User: The target is a peptidase A2 domain-containing protein from candidate division MSBL1.

Target sequence: MDYDKDYFSKKPAPFLEVEISDPKSIQTTSEDAILDSGSFISTIPPHIAEELPLTIRGNPIPIYGELKETVYVCLSFLEFSFYKRIALWKLPKGHAVIGRDILNELKVVLDGKNFNFEIIDC

Starting nanobody, numbered sequentially: QVKLEESGGGLVQAGGSLRLSCAASGSTSDIDFVGWFRQAPGKEREFVADIFWDNGDTYYADSVKGRFTIYRDNYKNTVYLQMNSLKPEDTAVYYCNAFVEKLEGIYWGQGTQVTVSS

In silico complex, binder last:
Amino acid sequence: MDYDKDYFSKKPAPFLEVEISDPKSIQTTSEDAILDSGSFISTIPPHIAEELPLTIRGNPIPIYGELKETVYVCLSFLEFSFYKRIALWKLPKGHAVIGRDILNELKVVLDGKNFNFEIIDC
Amino acid sequence: QVKLEESGGGLVQAGGSLRLSCAASGSTSDIDFVGWFRQAPGKEREFVADIFWDNGDTYYADSVKGRFTIYRDNYKNTVYLQMNSLKPEDTAVYYCNAFVEKLEGIYWGQGTQVTVSS
Repeated sequence: MDYDKDYFSKKPAPFLEVEISDPKSIQTTSEDAILDSGSFISTIPPHIAEELPLTIRGNPIPIYGELKETVYVCLSFLEFSFYKRIALWKLPKGHAVIGRDILNELKVVLDGKNFNFEIIDC
Repeated sequence: QVKLEESGGGLVQAGGSLRLSCAASGSTSDIDFVGWFRQAPGKEREFVADIFWDNGDTYYADSVKGRFTIYRDNYKNTVYLQMNSLKPEDTAVYYCNAFVEKLEGIYWGQGTQVTVSS
């Protein structure tokens, strides 16, 4: 899979499209997500919670000193479906984040030399 | 992994009551919430109610609020759905499910038939 070569000042990053759904319904929407091993939790933009809509549940969690609401979702990409409690967080580019809560269940090979990556189910 | 066994379905007259049970076994400490869905013939499966495993917080579909009550017995790892004031439109196969935070972390029971006659 190729990196997104236009991300932030032309520093290519590993992005893929994810399908997001409420575990209570079959409605889905999609969003581009960055693979970010520096994030302890996965996140989606708050507007996704309005589109589905998602139920805000659980205690808010602090991210950089600000409390963020959480939702329970299914995040799907390739052949994987992850059921997770994730945070609502608006980043400047409006993308989702795949954090260590998901990445620690995968084997990921980052080839920054060639600006591509591979996700392996191990 | 979590295994779910449903029971308590059957035939009841309109205005009557039933209590469904969902017994959970296996890695039950990993469960985030357990809930009920239903599917009537020719319709899509729809959400009914769920309950958080640890703190007992509940959420209900609008169509069942005030008539159905979901609750849990922690000692038996069992979730109950008390269905009161039943209507013919409540006729469906009722499925228990469990949500676990992981890859493929959704688990379903085999379903139990509820039939409400007029």

Model: All structures and outcomes here are a model's predictions, unverified by measurement.

User: Do the binder replacements D50Y, E101D, E104D and I106P make the association less stable?

Model: Yes, predicted stability falls sharply, with no reliable pose. In the starting design, our baseline, D50 forms a salt bridge with target R57, E101 and E104 hydrogen-bond to the target's backbone, and I106 rests on target Y83. Tyrosine forfeits the salt bridge and proline may distort CDR3, but neither is tested alone.

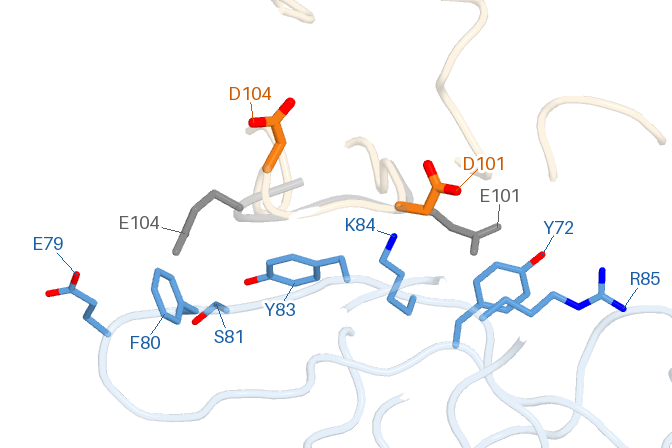
E101D and E104D overlaid on the baseline pose near target S81 and K84, with old side chains gray, new ones orange and target residues blue. The close-ups each come from a single predicted structure, whose polar contacts are dashed; the discussion ignores those that don't recur across predictions.

User: Do D32Y, F52R and K102N loosen the binder's hold?

Model: Yes, the modelled hold is far weaker, and the placement uncertain. In the baseline, D32 and F52 lie against target Y72, and K102 pairs backbones with target Y83. F52 also touches target R57, which might repel an incoming arginine.

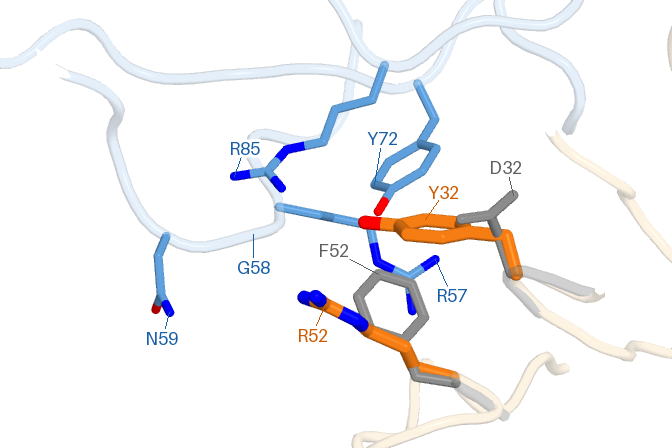
D32Y and F52R overlaid on the baseline pose near target R57 and Y72.

User: What would you expect from F33L, F99K, E104Q and G105K?

Model: Expect much weaker binding, with no dependable pose. Binder F33 normally meets target Y72, while F99 nestles among target P23, Y72, Y83 and K84. A charged lysine probably suits that largely nonpolar patch poorly, though the other replacements may contribute.

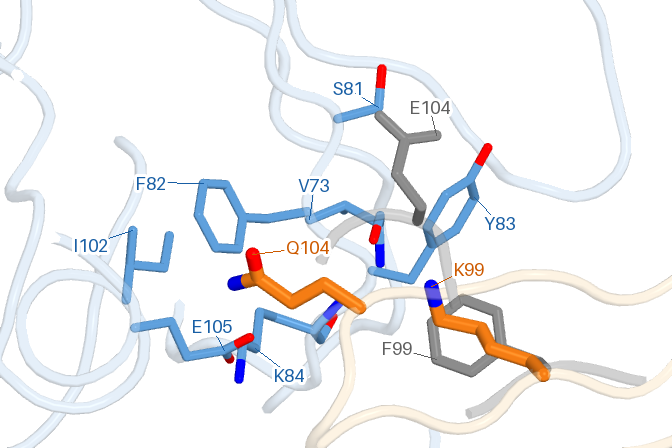
F99K and E104Q overlaid on the baseline pose near target S81, Y83 and K84.

User: Do D32S, F52L, Y59F and L103Y sacrifice binding strength?

Model: Yes, predicted strength drops greatly, and no convincing pose emerges. The original residues cover target Y72 (D32 and F52), K24 (Y59), and F80 and F82 (L103). The contacts don't reveal which change matters.

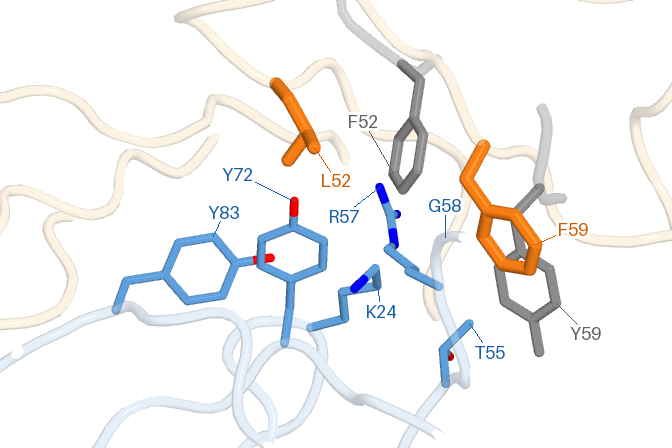
Y59F and F52L near target K24, R57 and Y72.

User: Do F33Y, F52S, F99Y and G105E destabilize the association?

Model: Yes, the computed association is far less stable, without a settled pose. All three phenylalanines contact target Y72 in the baseline. Removing one ring and adding hydroxyls to the others may spoil that packing, while glutamate replaces a flexible glycine beside target Y83.

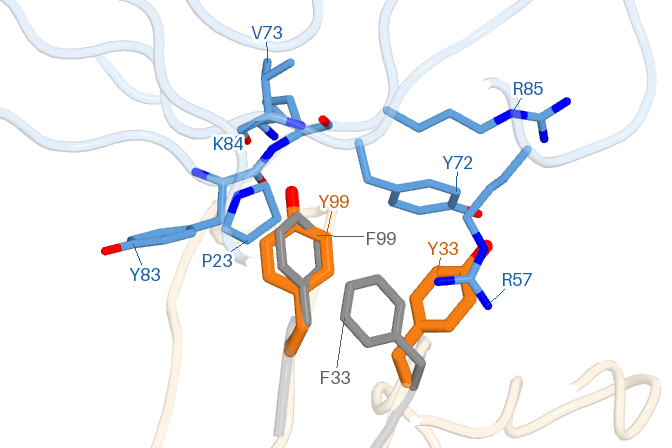
F99Y and F33Y overlaid on the baseline pose near target P23, Y72 and Y83.

User: Do D57E, Y59L and E101D reduce the hold?

Model: No, the predicted hold becomes firmer, and this design becomes the baseline. The shorter D101 keeps its hydrogen bond to target R85's backbone and gains a salt bridge with target K84. L59 retains the tyrosine's contact with target K24 and adds T55 and R57, while binder E57 still only grazes R57. The new contacts plausibly share the credit.

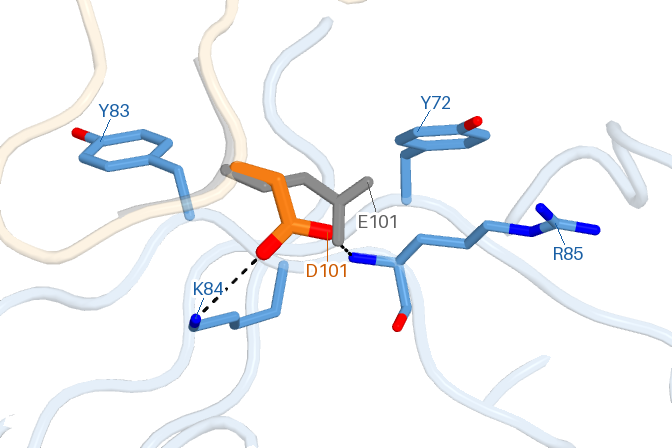
E101D near target K84 and R85.

User: What should I expect from F33L, F52L and D54E?

Model: Much weaker binding, probably. Binder E54, previously without a steady partner, hydrogen-bonds to target N59 and forms a salt bridge with R85, and binder E57 reaches target G58's backbone. However, position 52 loses target Y72, L33 offers it a smaller surface, and binder D101 loses its bond to R85's backbone. These losses may outweigh the gains.

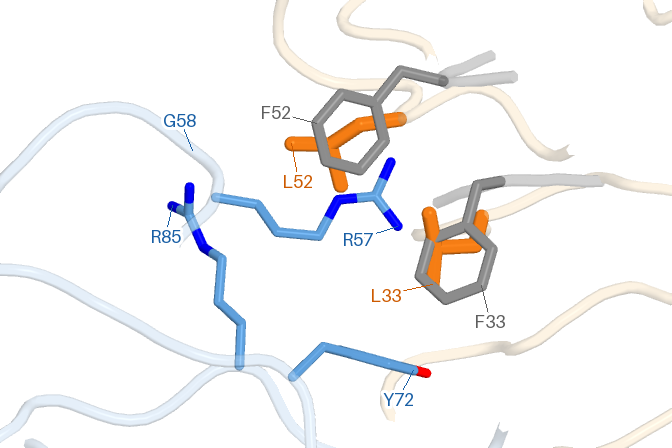
F52L and F33L near target R57 and Y72.

User: Do D54E and V100S cost binding strength?

Model: Yes, modelled strength falls steeply, leaving no trustworthy pose. Binder D54 has no consistent contact and V100 only brushes target Y83, so the contacts leave this unexplained.

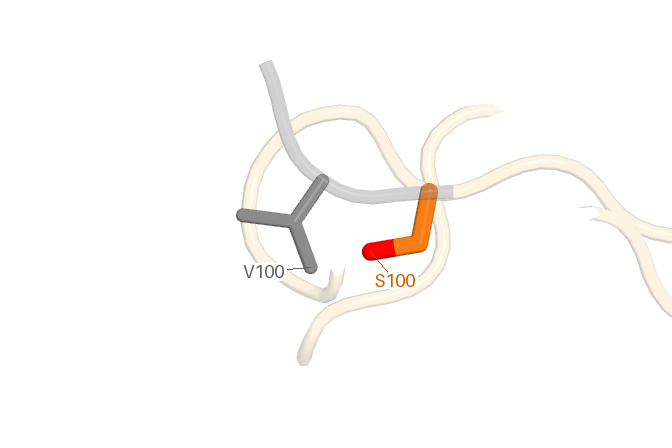
V100S, with no target residue close enough to draw.

User: Do F52L, D54E, V100S and E104N make the association less stable?

Model: No, it is predicted to become more stable, giving a new baseline. Where E104 bonded to target S81's backbone, N104 lies against target F82 and hydrogen-bonds to E105 and Y83's backbone. A neutral amide probably suits that acidic neighbor better than a carboxylate would.

Binder E54 again engages target N59 and R85, L52 keeps Y72 but leaves R57, and S100 remains peripheral. Binder E57 and D101 add hydrogen bonds to target G58 and K84, while K102 gives up Y83 and L103 leaves F80 and F82. The other three replacements all appear in poorer designs, so E104N may be important, although it is not isolated.

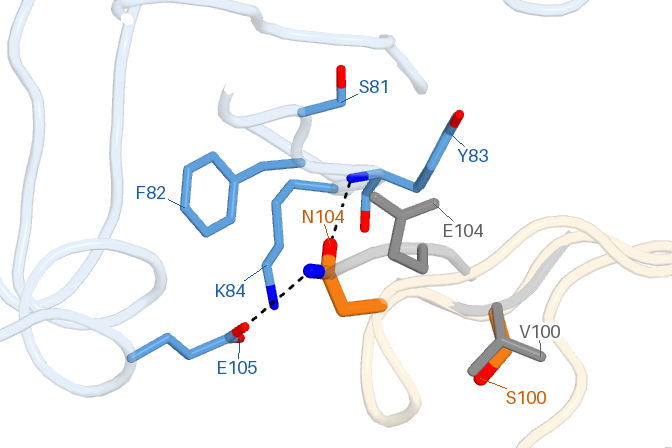
E104N and V100S near target F82, Y83 and E105, with the old binder overlaid on the new pose.

User: Do D50E, I51T, E54N and F99Y weaken the hold?

Model: Yes, the computed hold is greatly reduced, and the pose unresolved. Asparagine cannot keep E54's salt bridge with target R85, and lengthening D50 may misalign its pairing with target R57. I51 has little contact to lose, while F99Y adds polarity beside target Y72.

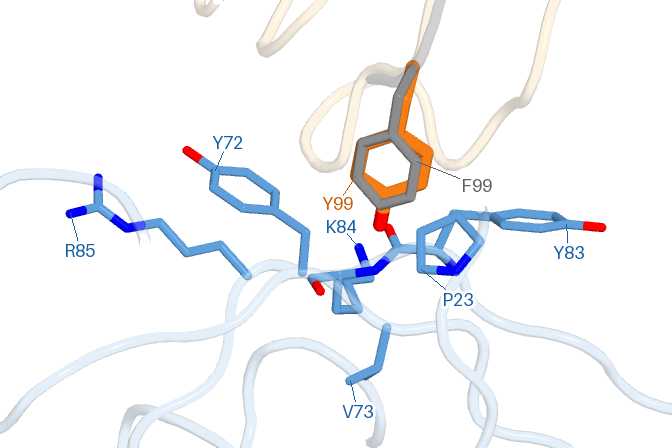
F99Y overlaid on the baseline pose near target P23, Y72 and Y83.

User: What would you expect with F33W, D50E, D101R and I106L?

Model: Expect far weaker binding, with no clear pose. Arginine puts a positive charge where D101 pairs with target K84, making repulsion plausible. The other replacements reshape side chains that meet target Y72, R57 and Y83.

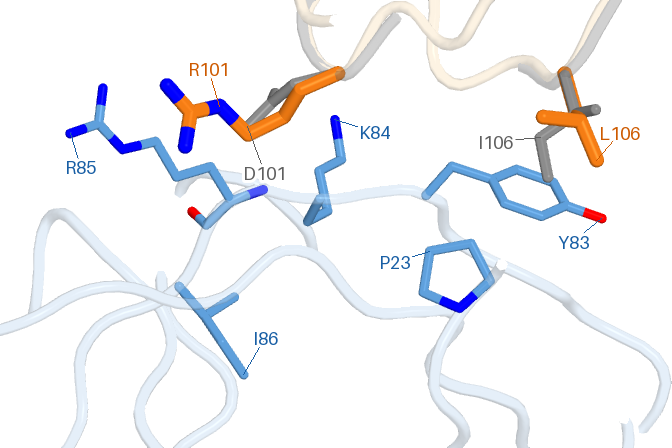
D101R and I106L overlaid on the baseline pose near target Y83, K84 and R85.

User: Do E57W, D101W, N104Y and I106M sacrifice strength?

Model: Yes, predicted binding is much weaker, and the binder cannot be placed reliably. Bulky rings replace polar side chains bonded to target G58, K84, R85 and E105, so lost bonds and crowding are both possible. I106M also alters a contact with target Y83.

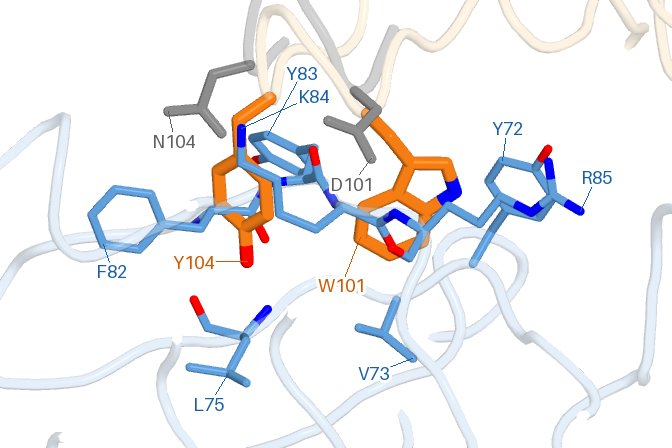
D101W and N104Y overlaid on the baseline pose near target F82, K84 and R85.

User: Do D30A and V34T lower the association's stability?

Model: No, modelled stability rises, and both carry forward into the baseline. Neither CDR1 position touches the target consistently before or after, so any benefit is presumably indirect, perhaps through loop shape.

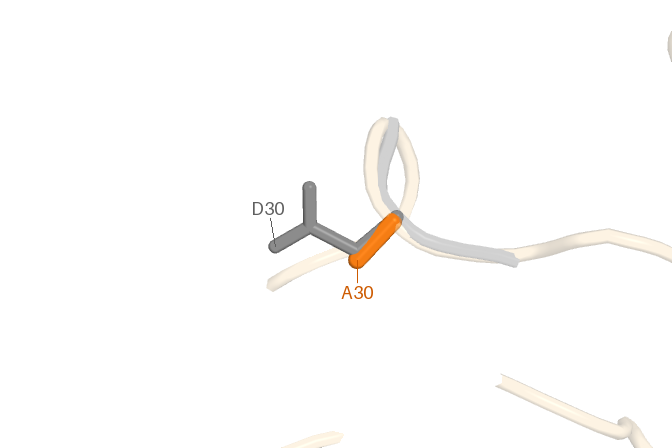
D30A, with no target residue near enough to draw.

User: Do L52V and L59Q reduce the hold?

Model: Yes, the predicted hold is weaker. The shorter V52 only skims target Y72, where leucine makes solid contact. Q59 keeps target R57, reaches K24 and hydrogen-bonds to T55 instead of packing against it, apparently without making up the difference.

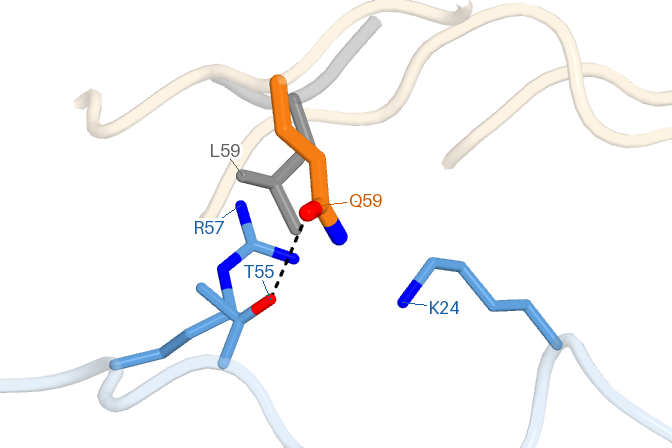
L59Q near target K24, T55 and R57.

User: What would F99Y and D101E do?

Model: Expect weaker binding. Y99 gains hydrogen bonds to the backbone of target V73 and K84, but E101 lacks aspartate's salt bridge with K84. Binder N104 also loses its F82 contact and E105 hydrogen bond, and binder E54 its bond to target N59's backbone. The new bonds seem not to offset these losses.

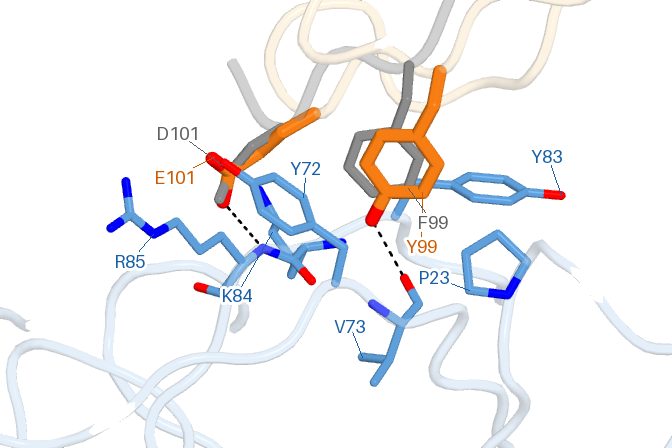
F99Y and D101E near target V73, K84 and R85.

User: Do F99Y and D101R sacrifice binding strength?

Model: Yes, computed strength falls drastically, with no credible pose. Only position 101 differs from the previous design, so arginine is predicted to be worse there than glutamate. It probably conflicts with positively charged target K84 and R85, which D101 engages.

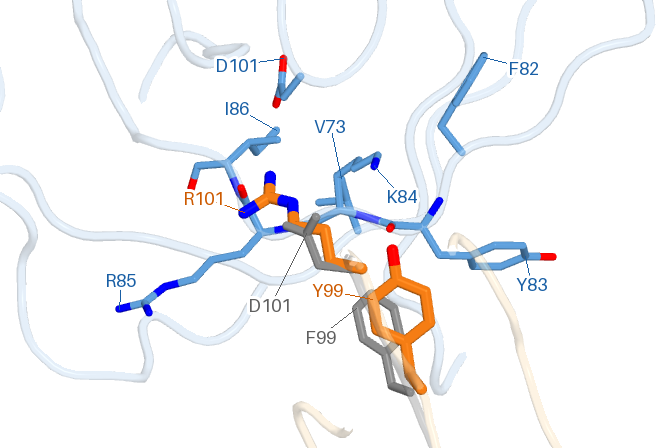
F99Y and D101R overlaid on the baseline pose near target K84 and R85.

User: Which design is best overall, and what does this target want?

Model: The best carries D30A, V34T, F52L, D54E, D57E, Y59L, V100S, E101D and E104N. It has a confidently modelled interface and is predicted to bind far better than the start.

Final sequence: QVKLEESGGGLVQAGGSLRLSCAASGSTSAIDFTGWFRQAPGKEREFVADILWENGETLYADSVKGRFTIYRDNYKNTVYLQMNSLKPEDTAVYYCNAFSDKLNGIYWGQGTQVTVSS

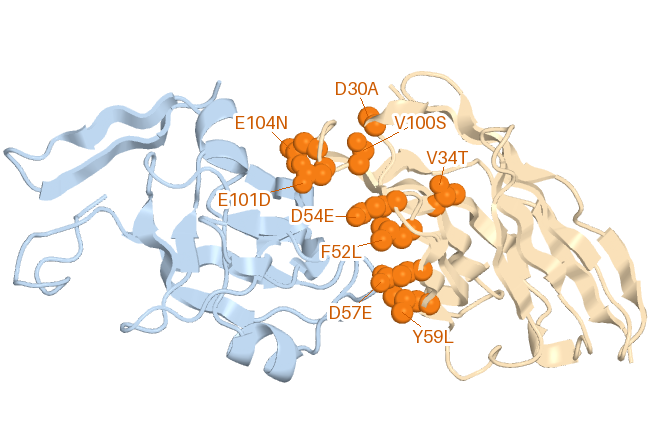
The final complex, with the target pale blue, the binder pale orange and changed side chains as orange spheres.

The predictions favor acidic binder residues facing the target's positive charges: D50 at R57, E54 at R85 and the short D101 at K84. They favor nonpolar packing from binder F33, L52 and F99 around target Y72, I106 on Y83, L59 on T55 and R57, and framework F37 and F47 on K24. Hydrogen bonds complete the interface, from binder E54 and N55 to target N59, E57 to G58, and the neutral N104 to Y83 and E105.

They argue against arginine at binder position 101. More tentatively, since these replacements come in groups, avoid bulky rings at 101 and 104, side chains smaller than leucine at 52, and anything more polar than phenylalanine at 99.